The target was the IraD/Gp25-like domain-containing protein.

Target sequence: MDDLKDLMDSNTFLGRGWNFPPTLTEDGVEMVTYEQDIEQSLHVLFSTSPGERVNRYEYGCPLRRYAFEPITAETTIRMRNDITRAVTLFEPRILLEEVSFEERVDEGLLLIRLTYTVIRTNNRNNMVYPFYLNEGTNV

Starting minibinder sequence: NNDEELEEEFERLFERFLEAKQKVKELFKRRKEGGDDDEESQEELDRLADEMERLHAERMEVILRMRQ

All structures and binding outcomes described here were predicted from computer models of the complex, not measured.

The first variant, Phe28Gln+Met60Tyr, was predicted to destabilize binding relative to the starting design. On the binder's first helix, Phe28 had nestled against target Leu95, Thr117, Ile119 and Asn122, and glutamine traded that packing for hydrogen bonds to Asn122 and the Ile119 backbone. On the second helix, Tyr60 lost the contact that methionine had made with target Phe90. The new bonds probably could not repay the lost nonpolar contact, and the starting sequence remained the working design.

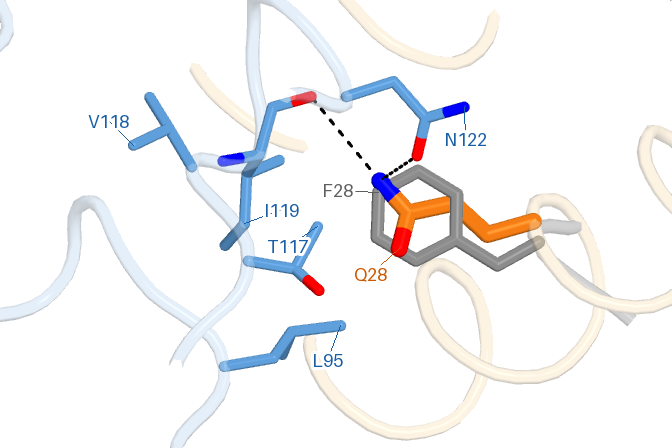
Phe28Gln near target Leu95, Ile119 and Asn122, with the old side chain gray, the new one orange and target residues blue. In every panel, a dashed line is a polar contact in that particular model; only those that persist from model to model count as bonds in the text.

The predicted effect of Glu7His+Phe17Met, judged against the working design, was a large reduction in binding. In the first helix, binder Glu7 had only grazed target Arg56 and Tyr57, while Phe17 had rested on target Pro92. The variant could not be placed reliably on the target, so there were no new contacts to explain the loss.

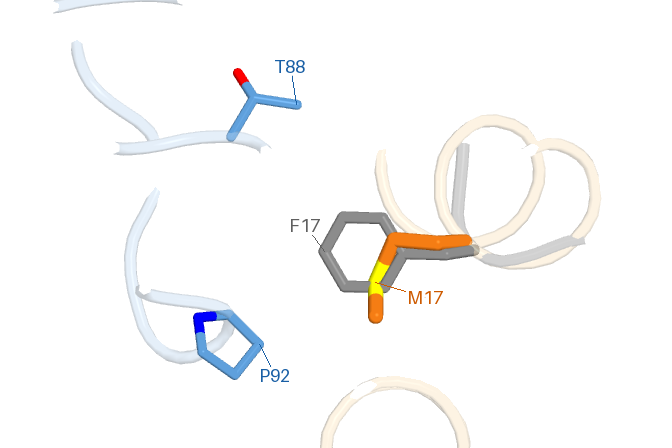
Phe17Met overlaid on the working design's pose, beside target Thr88 and Pro92.

After Glu11Asp+Leu45Ile, the binder was predicted to hold the target far more tightly than the working design did. The shorter Asp11 kept the salt bridge to target Arg56 but dropped a hydrogen bond to target Tyr57. In the second helix, Ile45 leaned on target Ile119 just as leucine had. These contacts did not account for so large a gain, and neither edit could be credited alone. Both entered the working design.

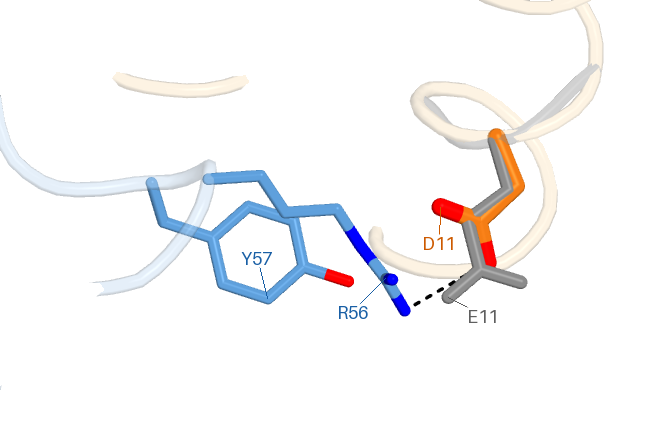
Glu11Asp beside target Arg56 and Tyr57, with the previous binder overlaid on the new pose.

Binding was modeled for Phe14Glu+Ala49Ile, which hurt it. Binder Phe14 had covered target Thr88 and Leu89; glutamate kept the Leu89 contact and formed a salt bridge with target Arg56. Ile49 reached target Ile119 as well as Arg120, while binder Met52 lost its hold on Ile119. Losing an aromatic ring or crowding a neighbor may have outweighed the added interactions, and the edits were dropped.

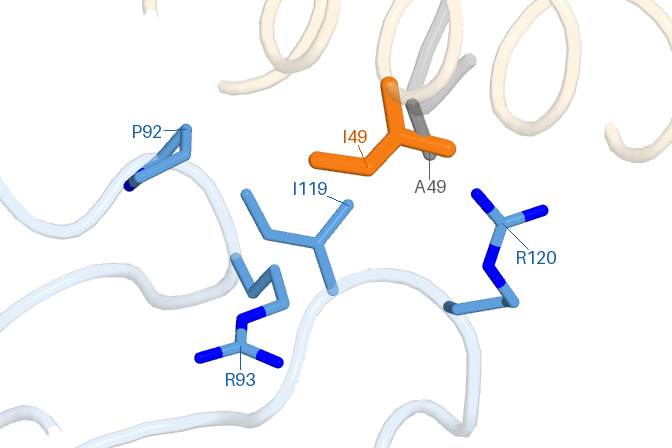
Ala49Ile among target Pro92, Arg93, Ile119 and Arg120.

For Lys21Arg+Ile63Met, the computed verdict was more stable binding. Arg21 lay against target Leu95, as lysine had. Late in the second helix, Ile63 had contacted only target Tyr57, whereas methionine also reached Glu58 and Phe90, and binder Asp11 gained a hydrogen bond to Tyr57. A longer, flexible side chain plausibly fitted this aromatic patch better, although the two edits were not separated. Both were carried forward.

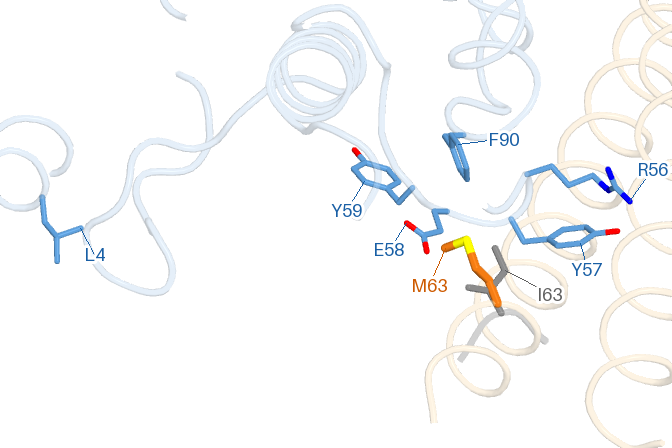
Ile63Met with target Tyr57, Glu58, Tyr59 and Phe90.

The effect of Glu7Gln+Asp46Asn on predicted binding was neutral. Both edits replaced an acid with its amide. Gln7 still sat against target Tyr57, and Asn46, like aspartate, only brushed target Arg120, suggesting that neither charge mattered much. Contacts from binder Phe10 to target Leu89 and from binder Met63 to target Glu58 disappeared. The working design stayed as it was.

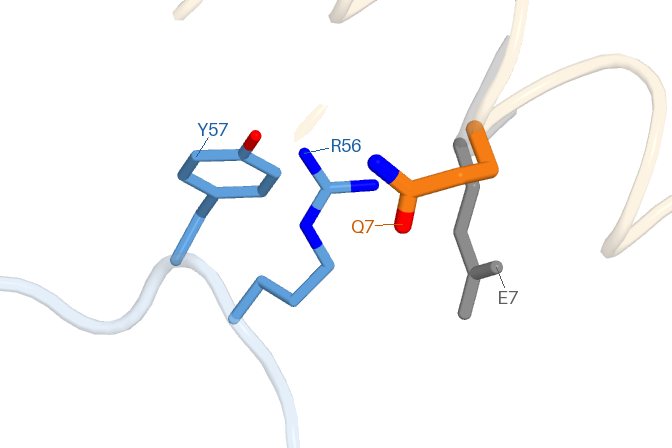
Glu7Gln next to target Arg56 and Tyr57.

With Ala20Val+Asp46Asn, the binder was expected to hold on about as tightly as the working design. Binder position 20 made no lasting contact with the target as either alanine or valine, and position 46 again stayed at the fringe of target Arg120. Extra nonpolar bulk apparently offered little where it did not meet the target, and neither edit was kept.

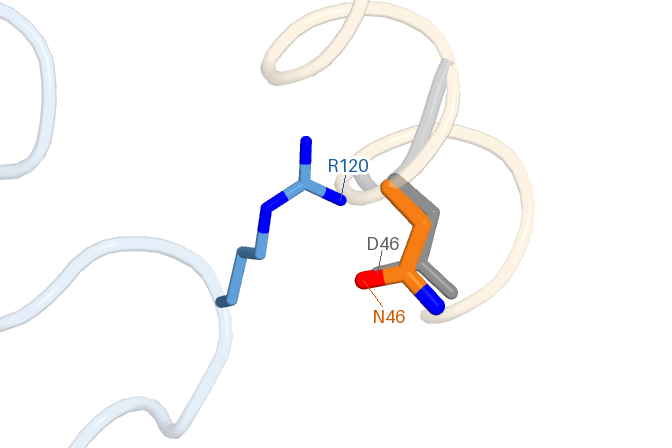
Asp46Asn near target Arg120, with the working design overlaid on the new pose.

Binding was computed for Phe10Trp+Leu18Asn, which neither helped nor hurt. Trp10 touched the same target residues as phenylalanine, Tyr57 and Leu89, while Asn18 gave up a marginal contact with target Thr88. A few interactions elsewhere lapsed, including that of binder Met63 with target Phe90. The larger ring seemed to be accommodated without net benefit, and the variant was set aside.

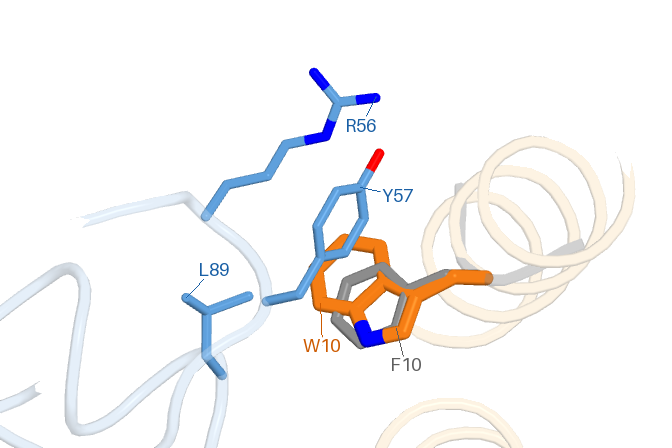
Phe10Trp beside target Arg56, Tyr57 and Leu89.

The variant Phe10Val+Phe17Leu was predicted to be neutral for binding. Val10 retained target Tyr57 but no longer reached Leu89, and Leu17 only skimmed target Pro92, where the ring had rested. Meanwhile, binder Glu53 gained a hydrogen bond to target Tyr34, and binder Met60 met target Tyr59. These additions may have offset the reduced packing, so neither ring appeared indispensable. The working design was unchanged.

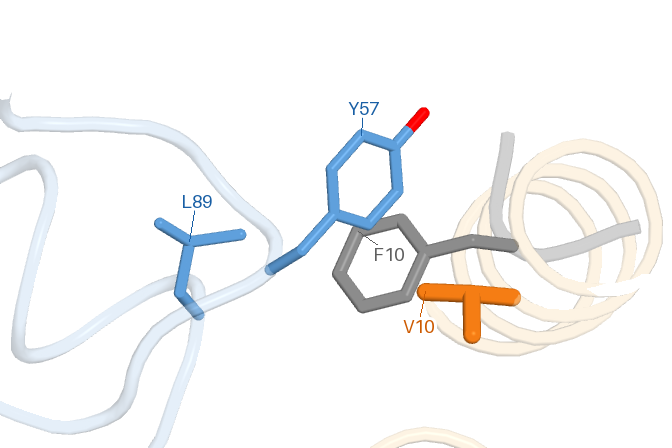
Phe10Val with target Tyr57 and Leu89.

Judged against the working design, Phe28Tyr+Ala49Lys brought a large reduction in predicted binding. No dependable arrangement of the complex emerged, leaving only the old contacts as clues. Tyrosine added a hydroxyl where Phe28 had fitted against target Leu95 and Ile119, and lysine put a long, positive side chain where alanine had adjoined target Arg120. Either poor fit or charge repulsion could have contributed, and both edits were discarded.

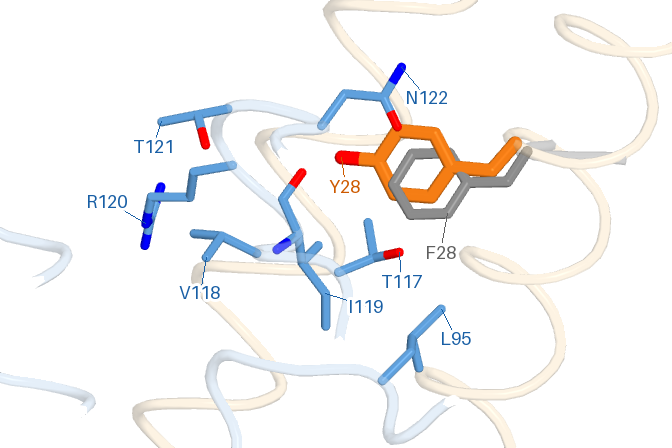
Phe28Tyr overlaid on the working design's pose, among target Leu95, Thr117, Ile119 and Asn122.

After Phe28Gly+Met52Phe, the modeled hold on the target was far looser than the working design's. Both original residues had contacted target Ile119, and the variant had no trustworthy placement. Glycine removed the whole side chain at binder position 28 and also tends to destabilize helices. That made it a plausible cause, though the added bulk at position 52 could have shared the blame. Neither edit was retained.

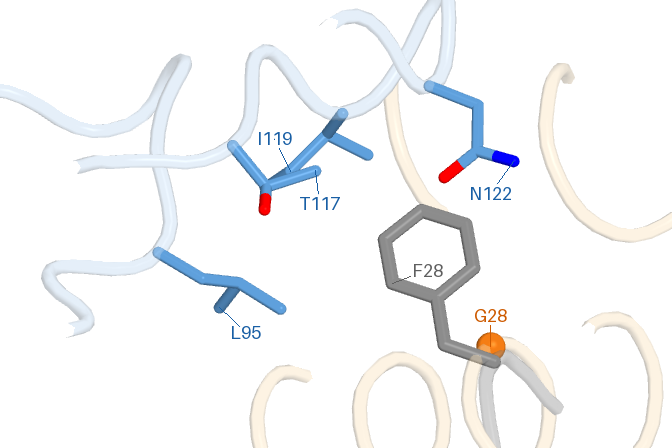
Phe28Gly overlaid on the working design's pose, near target Leu95, Thr117, Ile119 and Asn122.

Binding was predicted for Arg21His+Phe28Tyr+Glu53His, which hurt it greatly. His21 stayed on target Leu95, and Tyr28 kept most of phenylalanine's partners but hydrogen-bonded to the backbone of target Ile119 instead of packing against that residue. Glu53 had contacted target Arg93 and formed a salt bridge with Arg120; histidine met target Trp18 and Asn19 instead. New contacts with target Leu4 and Met8 hinted that the binder had shifted. The lost charge pair and altered packing were both possible causes, and the variant was rejected.

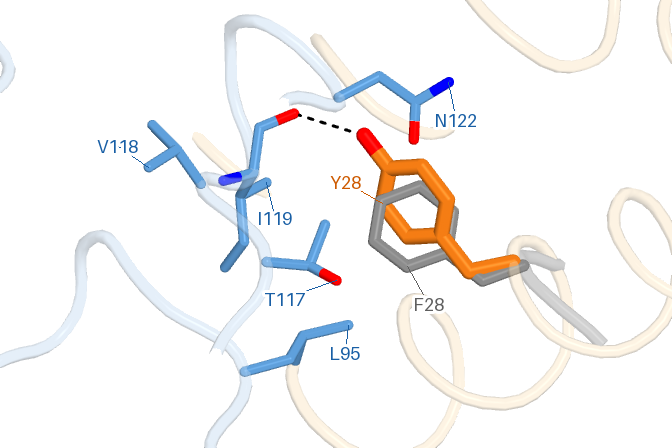
Phe28Tyr by target Leu95, Thr117, Ile119 and Asn122, with the working design overlaid on the new pose.

For Asp46Gln+Met60Pro, the prediction was less stable binding. Gln46 reached target Arg120 more fully than aspartate had, hydrogen-bonding to both its backbone and its side chain. However, Pro60 lost methionine's contact with target Phe90, and binder Met63 and Met66 came away from target Phe90 and Tyr57, respectively. Proline lacks the backbone hydrogen that a helix needs for bonding, so it may have distorted this stretch. The edits were not adopted.

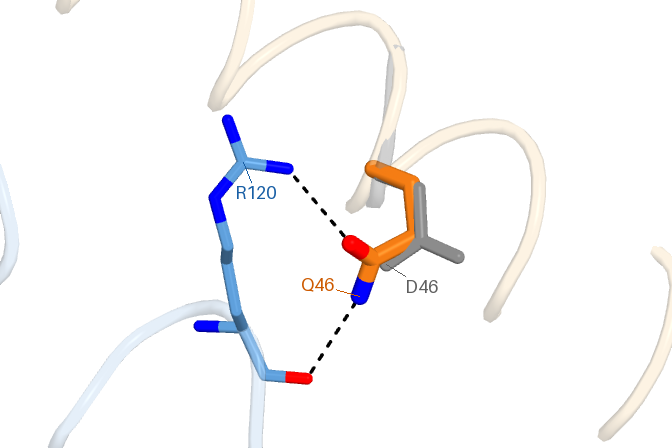
Asp46Gln alongside target Arg120.

The computed effect of Asp46Asn+Arg59Tyr+Arg67Asn was an improvement in binding. Binder Tyr59 preserved arginine's hydrogen bond to the backbone of target Leu89 and added packing against that residue. Asn67 exchanged a salt bridge with target Glu58 for a hydrogen bond to the backbone of target Tyr57, and binder Phe17 and Arg21 both picked up target Thr88. Asn46 remained peripheral and had appeared in two neutral variants, so the gain more likely came from one or both of the other edits. All three joined the working design.

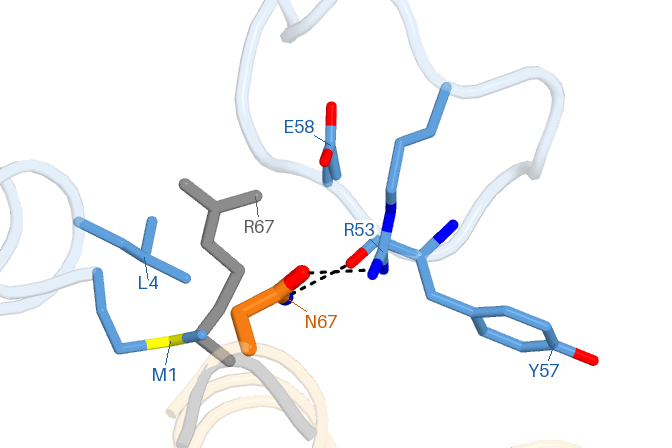
Arg67Asn near target Tyr57 and Glu58, with the previous binder overlaid on the new pose.

With Met52Arg+Met63Lys+Leu64Ile, the binder was predicted to hold on far more loosely than the new working design. Met52 had lain against target Ile119, and Met63 against target Tyr57, Glu58, Tyr59 and Phe90, while Leu64 had no consistent partner. The variant's position on the target was too uncertain to interpret. Putting charges into two largely nonpolar contacts was probably costly, since burying a charge strips away its water. The edits were dropped.

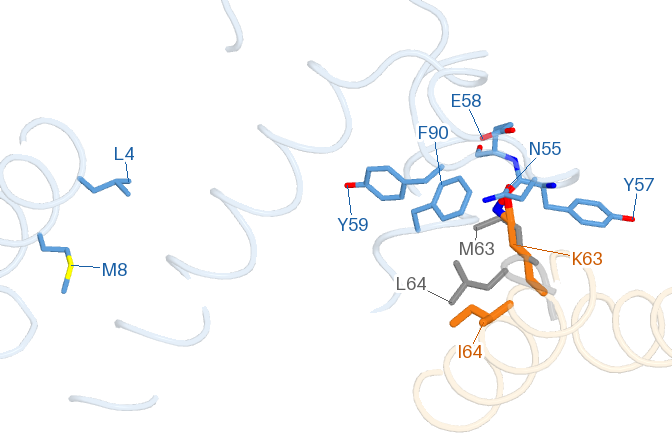
Met63Lys+Leu64Ile with target Tyr57, Glu58, Tyr59 and Phe90.

Binding was modeled for Met52Phe+Gln68Met, which weakened it. Phe52 kept methionine's contact with target Ile119 and added Pro92, while the binder's terminal position 68 stayed clear of the target. Elsewhere, some backbone hydrogen bonds appeared, but binder Glu53 lost target Arg93 and binder Met63 lost target Tyr59. The rigid ring may have changed how the second helix was seated, and the working design stood.

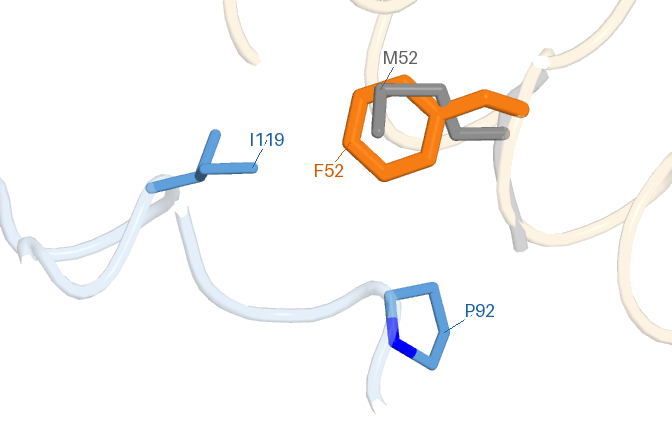
Met52Phe beside target Pro92 and Ile119, with the working design overlaid on the new pose.

The variant Leu18Asp+Tyr59Leu+Asn67Asp was computed to destabilize binding. Leu59 lost both the hydrogen bond and the packing that tyrosine had made with target Leu89. Asp67 gave up the bond to the backbone of target Tyr57 and merely grazed Asn55, while Asp18 lost a faint contact with target Thr88. Neither leucine nor charged aspartate can donate a side-chain hydrogen bond, which may explain the decline. None of the edits was kept.

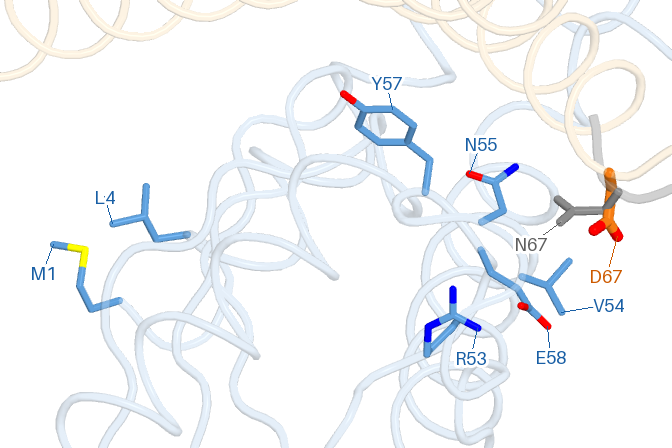
Asn67Asp near target Asn55, Tyr57 and Glu58.

The predicted effect of Phe28Asn+Met52Phe was a large reduction in binding. The small, polar Asn28 scarcely reached target Leu95, Ile119 and Asn122, which phenylalanine had covered, and Phe52 again contacted target Pro92 and Ile119. Met52Phe had accompanied a smaller loss on the same working design, so the additional damage probably came from position 28. This variant was also discarded.

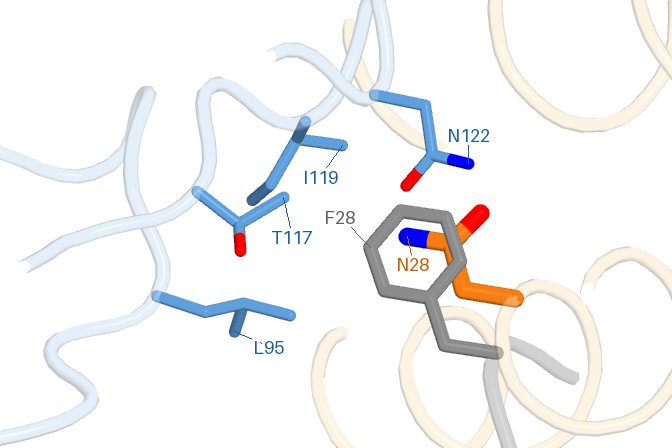
Phe28Asn among target Leu95, Thr117, Ile119 and Asn122.

After Phe28Met+Arg31Lys+Glu43Arg, the binder was expected to hold the target about as tightly as the working design did. Met28 retained target Ile119 and Asn122, though not Leu95 or Thr117. Lys31 lost a slight contact with Asn122, and binder position 43 remained outside the interface. A sizable nonpolar side chain apparently could stand in for the ring, but the variant offered no advantage and was not carried forward.

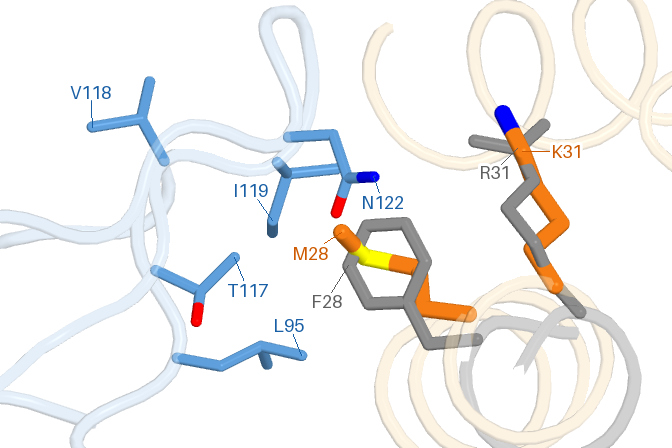
Phe28Met+Arg31Lys with target Leu95, Thr117, Ile119 and Asn122.

The best design overall carried Glu11Asp+Lys21Arg+Leu45Ile+Asp46Asn+Arg59Tyr+Ile63Met+Arg67Asn. It was predicted to bind far better than the starting design, with a confidently modeled interface.

Final sequence: NNDEELEEEFDRLFERFLEARQKVKELFKRRKEGGDDDEESQEEINRLADEMERLHAEYMEVMLRMNQ

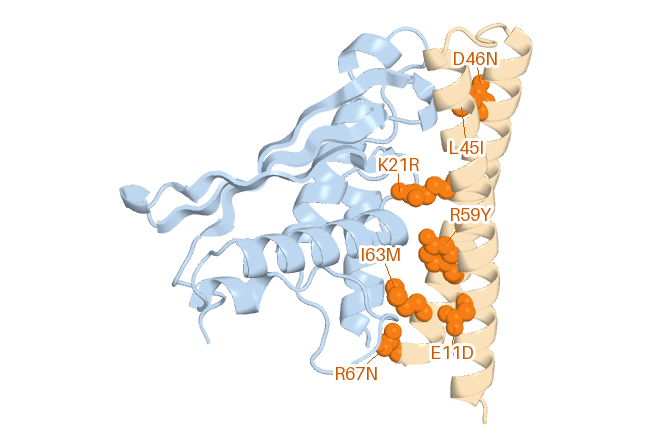
The final complex, with the target pale blue, the binder pale orange and side chains that differ from the start as orange spheres.

Taken together, the predictions favored a binder that covered two largely nonpolar regions of the target. Around target Leu95 and Ile119, they favored phenylalanine at binder position 28, with methionine tolerated, supported by Val24, Ile45 and a flexible Met52. Around target Tyr57, Leu89 and Phe90, they favored binder Phe14, Met60 and Met63. Binder position 10 accepted both larger and smaller nonpolar residues.

The favored polar contacts were acids facing target arginines, with binder Asp11 at Arg56 and binder Asp50 and Glu53 at Arg120, along with hydrogen bonds from binder Tyr59 and Asn67 to the target backbone. The predictions disfavored variants with glycine or polar groups at binder position 28, charges at 14, 52 or 63, bulk at 49, phenylalanine at 52, or proline or tyrosine at 60. Because edits always came in groups, these preferences remained inferences, but new hydrogen bonds and salt bridges repeatedly failed to rescue predicted binding when established packing was lost.